# Side-chain replacements in a minibinder against a DUF697 protein

The site on this DUF697 domain-containing protein from Bacteroidales posed a problem of mixed chemistry. Its largely helical surface set aliphatic side chains and a tryptophan among charged groups, so a binder had to cover nonpolar patches while accommodating the charges beside them. Structures and outcomes were all computed predictions, not measurements.

Target sequence: MSELNHLLHAAYELVQALDKMTDDSLPQEIADVVKLHAKLAVGSAWVPVPGADVAAGAVNIWTMYLRINGKIGMKLGESVLKTIASAVATNLASYAAVLAVGGALKFIPGIGSIGGAVVMSGALYAVTLASGYVYLRALTALLRKGGVVDGSKLKESVDDFMNNNRSEIKNFINAAKKDYKKEKN

Starting 71-residue binder: MSKKTKIVLNKILKELDEFEEDYNEYDKRIDNGEKDDDTKDLARKLKKSFKKLMGYMYILAKLLKFDEKQQ

Computed backbone of the complex, before any changes:
Amino acid sequence: MSELNHLLHAAYELVQALDKMTDDSLPQEIADVVKLHAKLAVGSAWVPVPGADVAAGAVNIWTMYLRINGKIGMKLGESVLKTIASAVATNLASYAAVLAVGGALKFIPGIGSIGGAVVMSGALYAVTLASGYVYLRALTALLRKGGVVDGSKLKESVDDFMNNNRSEIKNFINAAKKDYKKEKN
Amino acid sequence: MSKKTKIVLNKILKELDEFEEDYNEYDKRIDNGEKDDDTKDLARKLKKSFKKLMGYMYILAKLLKFDEKQQ
């Protein structure tokens, strides 16, 4: 609950930084994109399909960033966002004790219990949710510095945010894993 | 990015938009306590859409690796 509120607040801050507050629904629309992709990451952990780890990893995060940018009307190159998504996935995987392989996040083979599968699903949920949070915070920070938004500057802002806010990101991920265990339904 | 890779990416983005719409309707029905046949049909549609998405994402990942090898 508090992490979803932090995500919505980050979306609010971004919309404010874009001077788009006249669209009252936009912050929630952005947060909803992130929440859906976090749920997709969970679903991929339960589907016995080759490449499910790819869908739960950097490709899922990449398409999340593309859809966020679609909501806010920002046009950045698809390849640059793929690079950013891969960097975020790689960096955040260590916080959640998941394996990042070739830009994909996957469960380590041999978790033999339903309890183990739930823990790994929570890790994928949390990493994906945090990946959206990091992106919103880094983009807001770049906009508030008054710089021109381009792919190189955004990559730098994302890297800087992850390097300078490691404890905050770790706390976000741990709280999101706890919130996942309280899943509605 | 190759032409085929872009086509698959666009299919994923379109399917994600449709999945989100269907998921929001399903979530609303569940919150309202609906368990009728229409809600069950929507759940089946979501499962099919999800499997399609995973297949497309798998294909996209393979196409991205192939594009890298063609440099």
């Amino acid at each position: 609950m508090s992490e979803l509120n932090h995500l919505l607040h980050a979306a609010y801050e971004l919309v404010q930084a874009l001077d788009k507050m006249t669209d009252d629904s936009l912050p929630q629309e952005i947060a909803d994109v992130v929440k859906l992709h976090a749920k997709l990451a969970v679903g991929s952990a339960w589907v016995p399909v080759p490449g499910a780890d790819v869908a739960a990893g950097a490709v899922n995060i990449w398409t999340m960033y593309l859809r966020i940018n679609g909501k806010i009307g920002m046009k950045l190159g698809e390849s640059v966002l793929k690079t950013i998504a891969s960097a975020v996935a790689t960096n955040l995987a260590s916080y959640a004790a998941v394996l990042a392989v070739g830009g994909a996040l996957k469960f380590i083979p041999g978790i033999g219990s339903i309890g183990g599968a739930v823990v790994m699903s929570g890790a994928l949920y949390a990493v994906t949710l945090a990946s959206g949070y990091v992106y919103l915070r880094a983009l807001t920070a770049l906009l508030r510095k008054g710089g021109v938004v381009d792919g190189s500057k955004l990559k730098e802002s994302v890297d800087d945010f992850m390097n300078n806010n490691r404890s905050e990101i770790k706390n976000f991920i741990n709280a999101a894993k706890k919130d996942y265990k309280k899943e509605k339904n | 990015m190759s032409k085929k890779t872009k086509i698959v990416l666009n299919k994923i983005l379109k399917e994600l938009d449709e999945f989100e719409e269907d998921y929001n309707e399903y979530d609303k029905r569940i919150d309202n306590g609906e368990k009728d046949d229409d809600t069950k049909d929507l759940a089946r549609k979501l499962k099919k859409s999800f499997k399609k998405l995973m297949g497309y994402m798998y294909i996209l990942a393979k196409l991205l690796k192939f594009d890298e090898k063609q440099q």

Each variant was built on and compared with the baseline, the best design up to that point. Residues belong to the binder unless marked as the target's.

## G55->S and A61->I

In the second helix, G55 had no lasting target contact, while A61 rested on target V54. Predicted binding was stronger, and this variant became the baseline. I61 reached target A55 and A56, S55 stayed free, and M57 loosened against target V59. Either new nonpolar contact or serine's greater helix propensity may have helped.

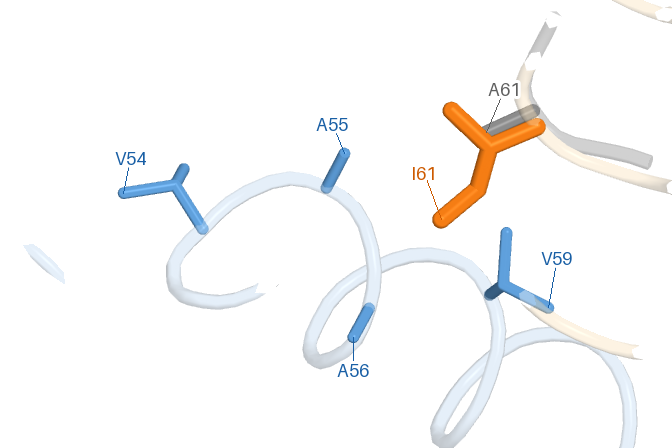
A61->I beside target V54, A55, A56 and V59, with the old side chain gray, the new one orange and target residues blue. The close-ups each come from a single predicted structure, whose polar contacts are dashed; the text counts only contacts that most of the models share.

## L9->Y, E20->Y and F50->S

In the first helix, L9 lay against target W62, L66 and E78, and E20 touched target L36 and paired with target R67. In the second, F50 covered target L40, G43 and V47. The modelled interaction became far weaker, with no reliable placement. Lost charge pairing and nonpolar cover were both plausible causes.

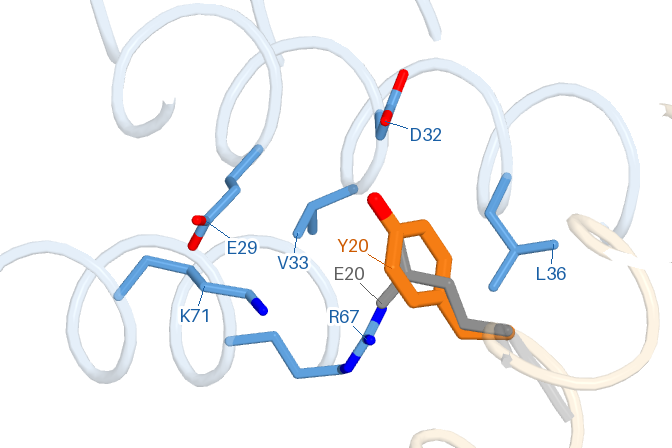
E20->Y, overlaid on the earlier pose, near target L36, R67 and K71.

## F19->W and E20->Y

F19 sat on target L36 and L40, next to the E20 salt bridge. Predicted affinity fell sharply, and the binding position was uncertain. Tyrosine could not supply glutamate's charge, and two larger rings may have crowded target L36.

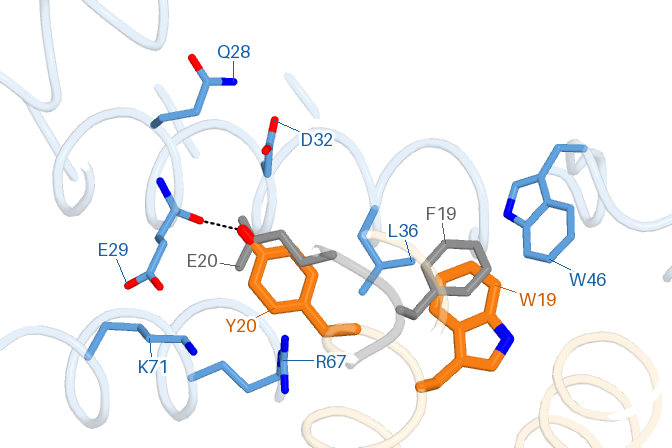
E20->Y and F19->W near target D32, L36 and R67.

## L9->W and M57->A

L9 occupied the patch around target W62, while M57 only grazed target V59, N60 and T63. This variant was far inferior by the score and lacked a dependable pose. An oversized indole was one possible explanation, though shortening M57 could have contributed.

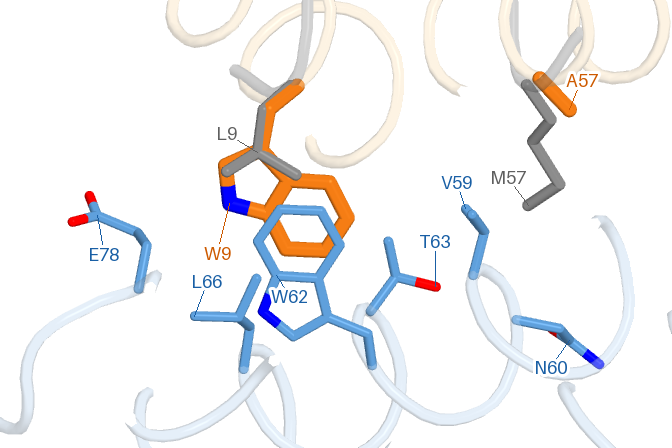
L9->W and M57->A, overlaid on the earlier pose, near target V59, W62 and L66.

## F19->Y, Y58->H and L60->F

F19 contacted target L36 and L40, Y58 brushed target P50, and L60 skimmed target V59 and W62. Predicted binding was weaker. Y19 kept both partners, H58 met target V49, and F60 pressed on target V59 and W62. Despite gains elsewhere, M1 and L9 lost target W62, suggesting that the new ring displaced them.

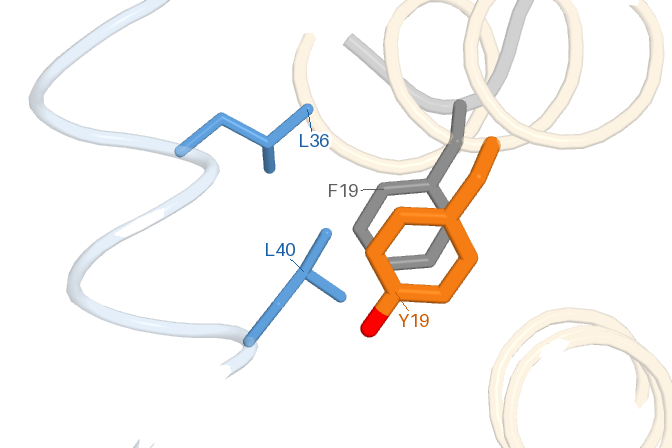
F19->Y beside target L36 and L40.

## L9->R and L16->E

L9 adjoined target W62, L66 and E78, and L16 leaned on target H37 and R67. The pair was predicted to diminish binding greatly, and no trustworthy pose emerged. Although opposite charges were nearby, burying two charged groups probably cost too much.

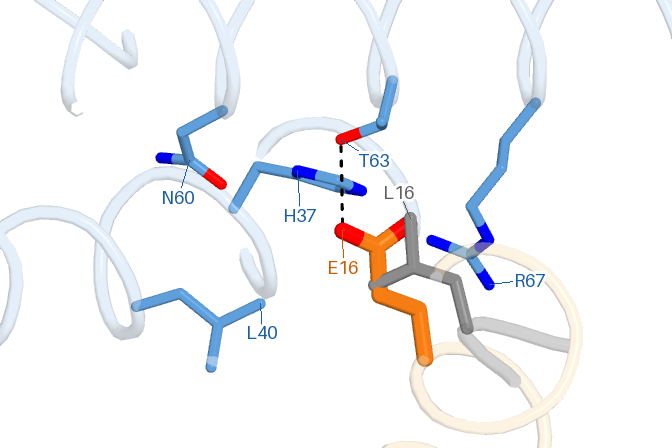
L16->E near target H37, T63 and R67.

## L9->I and I61->V

L9 spanned three target residues, W62, L66 and E78, while I61 touched target A55 and A56. Predicted affinity was much lower. V61 met target A55 and V59, but I9 retained only target W62, and L13 lost target T63. Isoleucine's branching near the backbone may have fitted poorly.

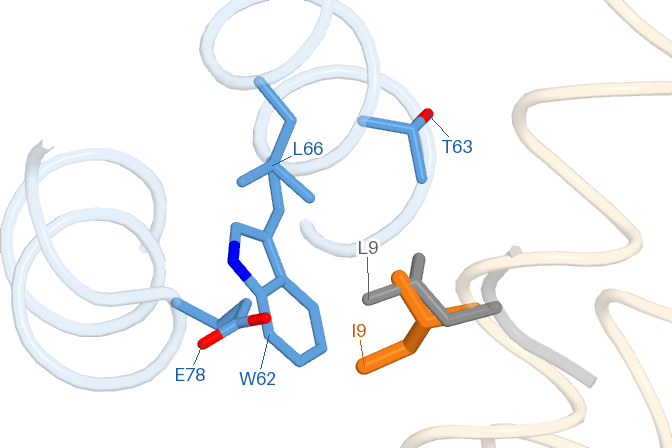
L9->I near target W62, L66 and E78.

## L13->V and L64->F

L13 nestled against target T63, L66 and R67, and L64 against target W62 and K82. The modelled interaction weakened greatly, leaving the arrangement unresolved. Both positions may have depended on leucine's particular shape.

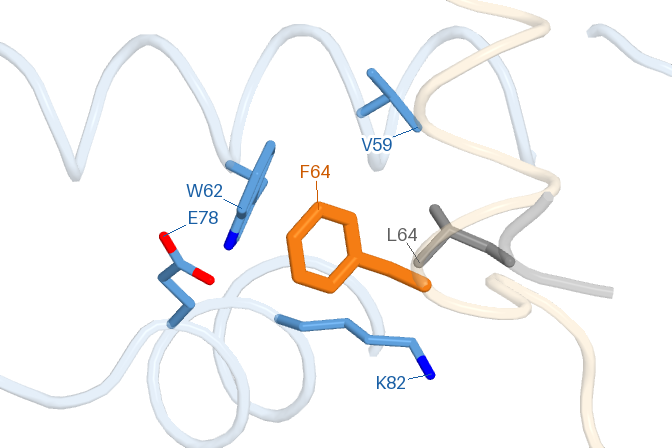
L64->F near target W62, E78 and K82.

## L9->V, L16->E and L60->F

These leucines lay, respectively, by target W62 and L66, target H37 and R67, and, loosely, target V59 and W62. Predicted binding was far weaker, without a credible pose. A shortened side chain, a buried carboxylate or a bulky ring could each have been responsible.

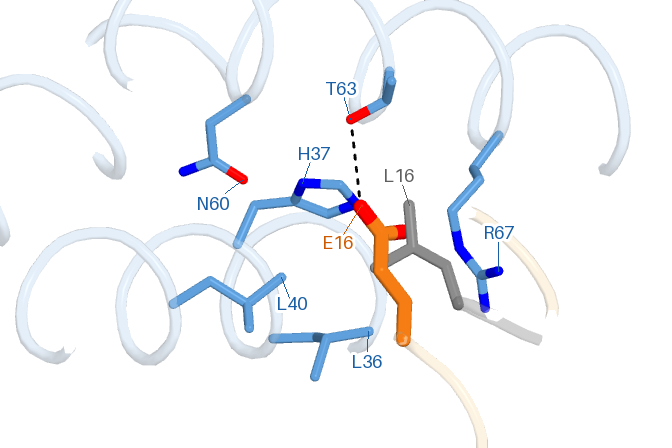
L16->E amid target H37, L40 and R67.

## F50->Y and L60->F

F50 rested on target L40, G43 and V47, and L60 lightly touched target V59 and W62. The variant was inferior by the score. Y50 hydrogen-bonded to the backbone of target L40, and F60 made fuller contact. However, M1 and L9 again lost target W62, strengthening the suspicion that F60 competed with them.

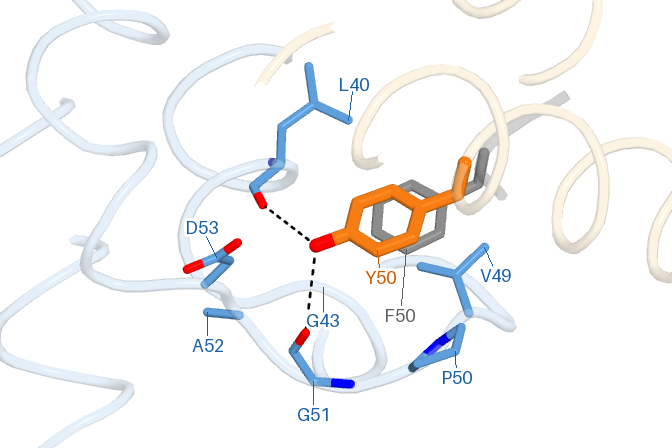
F50->Y near target L40, G43 and V49.

## L13->F, E20->Y and L64->F

L13 and E20 both engaged target R67, while L64 bordered target W62 and K82. Predicted affinity dropped steeply, and the binder could not be placed with confidence. The three rings removed a salt bridge and may also have overfilled the interface.

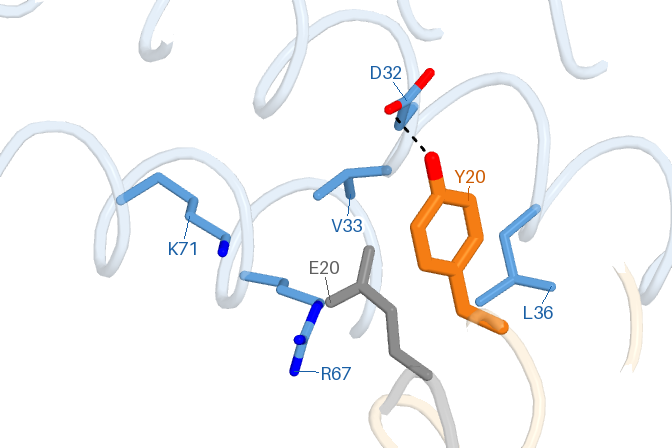
E20->Y near target L36, R67 and K71.

## F19->M, E20->Y and F50->V

F19 and F50 shared target L40, and E20 paired with target R67. These replacements were predicted to diminish binding severely. Y20 lay on target D32, V33 and L36, M19 kept only target L36, and V50 scarcely reached target L40. New contacts, including a salt bridge from D27 to target K35, apparently could not offset the losses.

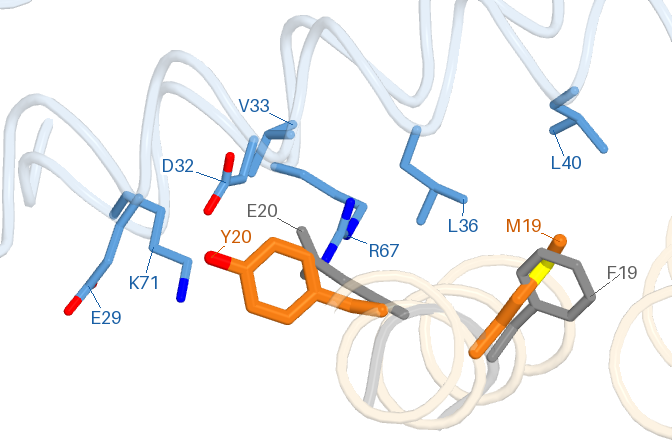
E20->Y and F19->M near target D32, L36, L40 and R67.

## Y23->F and M57->L

Y23 touched target L36 and K39 and hydrogen-bonded to the latter, while M57 was marginal near target V59. The modelled interaction got weaker. F23 kept only nonpolar contact with target K39, L57 remained marginal, and F50 lost target V47. The missing hydroxyl was a plausible cause.

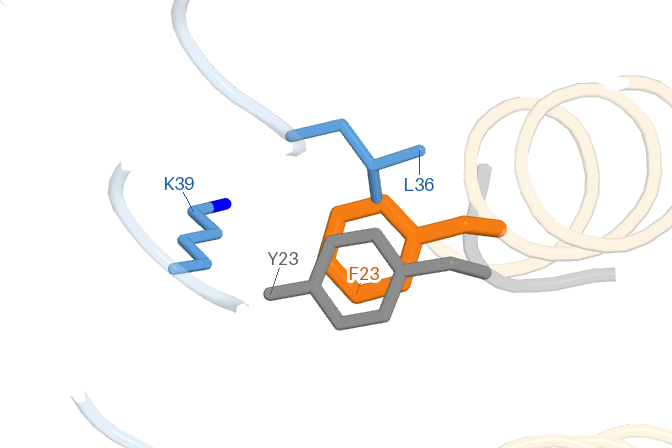
Y23->F beside target L36 and K39.

## I12->L and D31->K

In the first helix, I12 just reached target T63, and D31 had no stable target partner. Predicted affinity was higher, so both replacements were carried forward. L12 and L16 now settled on target T63, although Y23 lost some contact with target K39. Leucine's shape may have fitted better, but an indirect effect of K31, which made no lasting contact, remained possible.

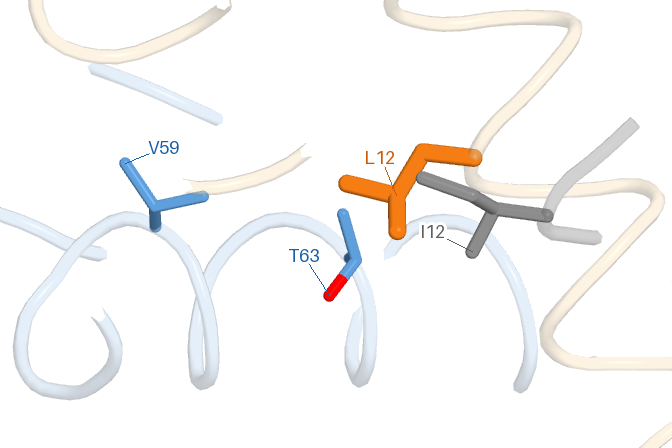
I12->L beside target V59 and T63.

## L9->T and D17->S

L9 covered target W62, L66 and E78, and D17 formed a salt bridge with target R67. Predicted binding was much weaker. T9 hardly reached target W62 and L66, S17 had no partner, and L16 lost target T63. Both shorter side chains probably contributed.

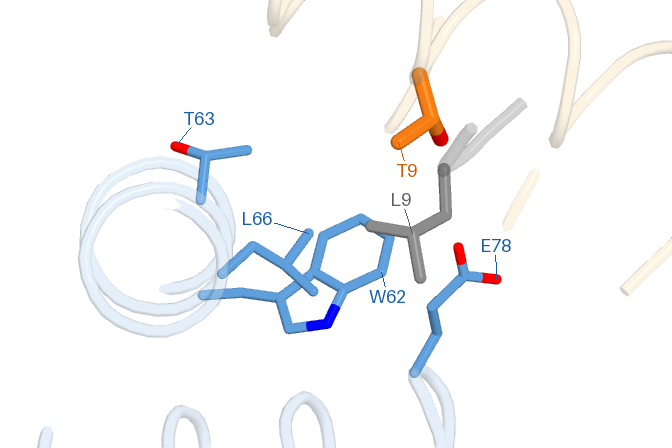
L9->T near target W62, L66 and E78.

## K4->P, D27->N and I61->A

K4 and D27 had no persistent target contacts, and I61 by now rested on target V59. The set was predicted to boost binding and became the baseline. P4 and N27 stayed free, while A61 met target A55. F19 and L53 gained target L40, and L60 gained target V59. The binder may have seated more closely, but since both A61->I and its reversal accompanied gains, no size preference was established there.

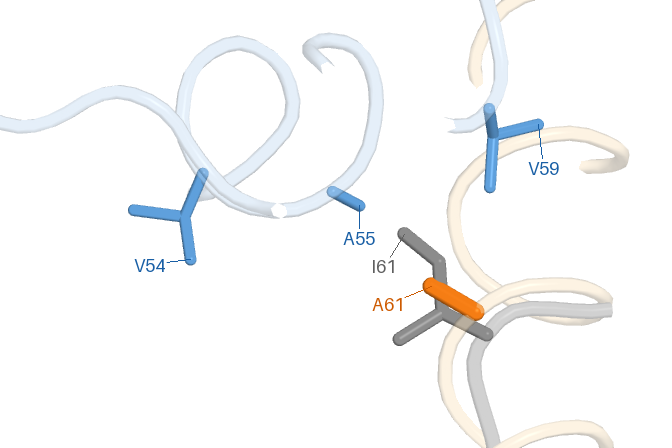
I61->A beside target V54, A55 and V59.

## D17->H and L64->K

D17 paired with target R67, and L64 touched target W62 and K82. This variant was inferior by the score. H17 made no lasting contact, and K64 traded target W62 for a hydrogen bond to target S86. L13 also lost target L66, and E20 its salt bridge to target K71. The new bond seemingly did not repay these losses.

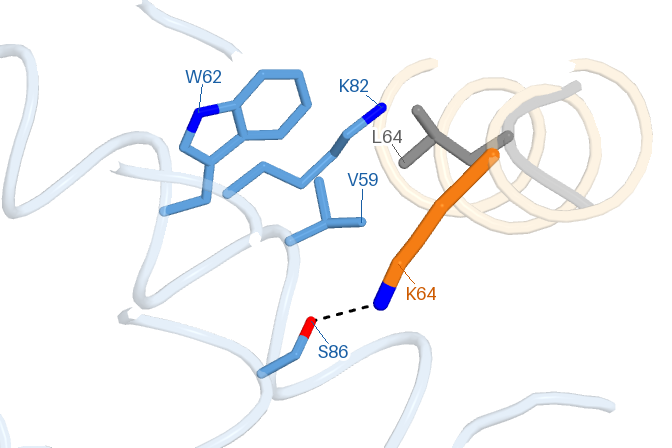
L64->K near target W62, K82 and S86.

## The resulting design

The best design carried K4->P, I12->L, D27->N, D31->K and G55->S, with alanine restored at position 61. Its interface was confidently modelled, and its predicted binding was far stronger than the starting binder's.

Final sequence: MSKPTKIVLNKLLKELDEFEEDYNEYNKRIKNGEKDDDTKDLARKLKKSFKKLMSYMYILAKLLKFDEKQQ

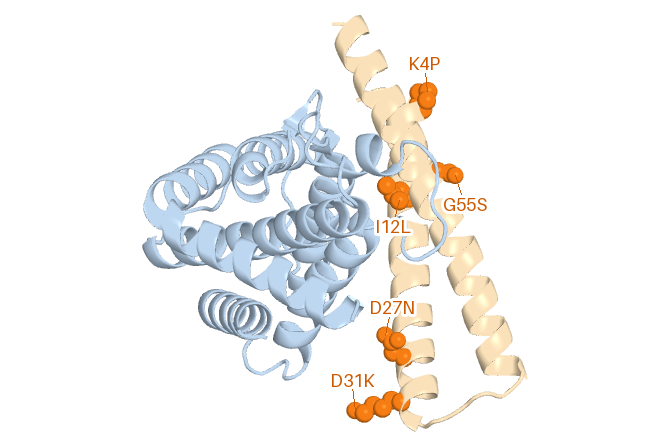
The final complex, with the target pale blue, the binder pale orange and side chains differing from the start as orange spheres.

## What the predictions favored

The predictions favored leucines at positions 9, 12, 13, 16, 60 and 64, covering the target surface around H37, V59, W62, T63 and L66. They favored phenylalanines at 19 and 50 over target L40, and a tyrosine at 23 to hydrogen-bond with target K39. Acidic D17 and E20 complemented target R67, with E20 also reaching target K71.

Every variant that replaced L9 or put tyrosine at 20 was predicted to bind far more weakly. Other changes to avoid were a charge at 16 or 64, loss of the acid at 17, small residues at 50, and phenylalanine at 60 or 64. Because replacements always came in groups, these preferences remained inferences about individual positions.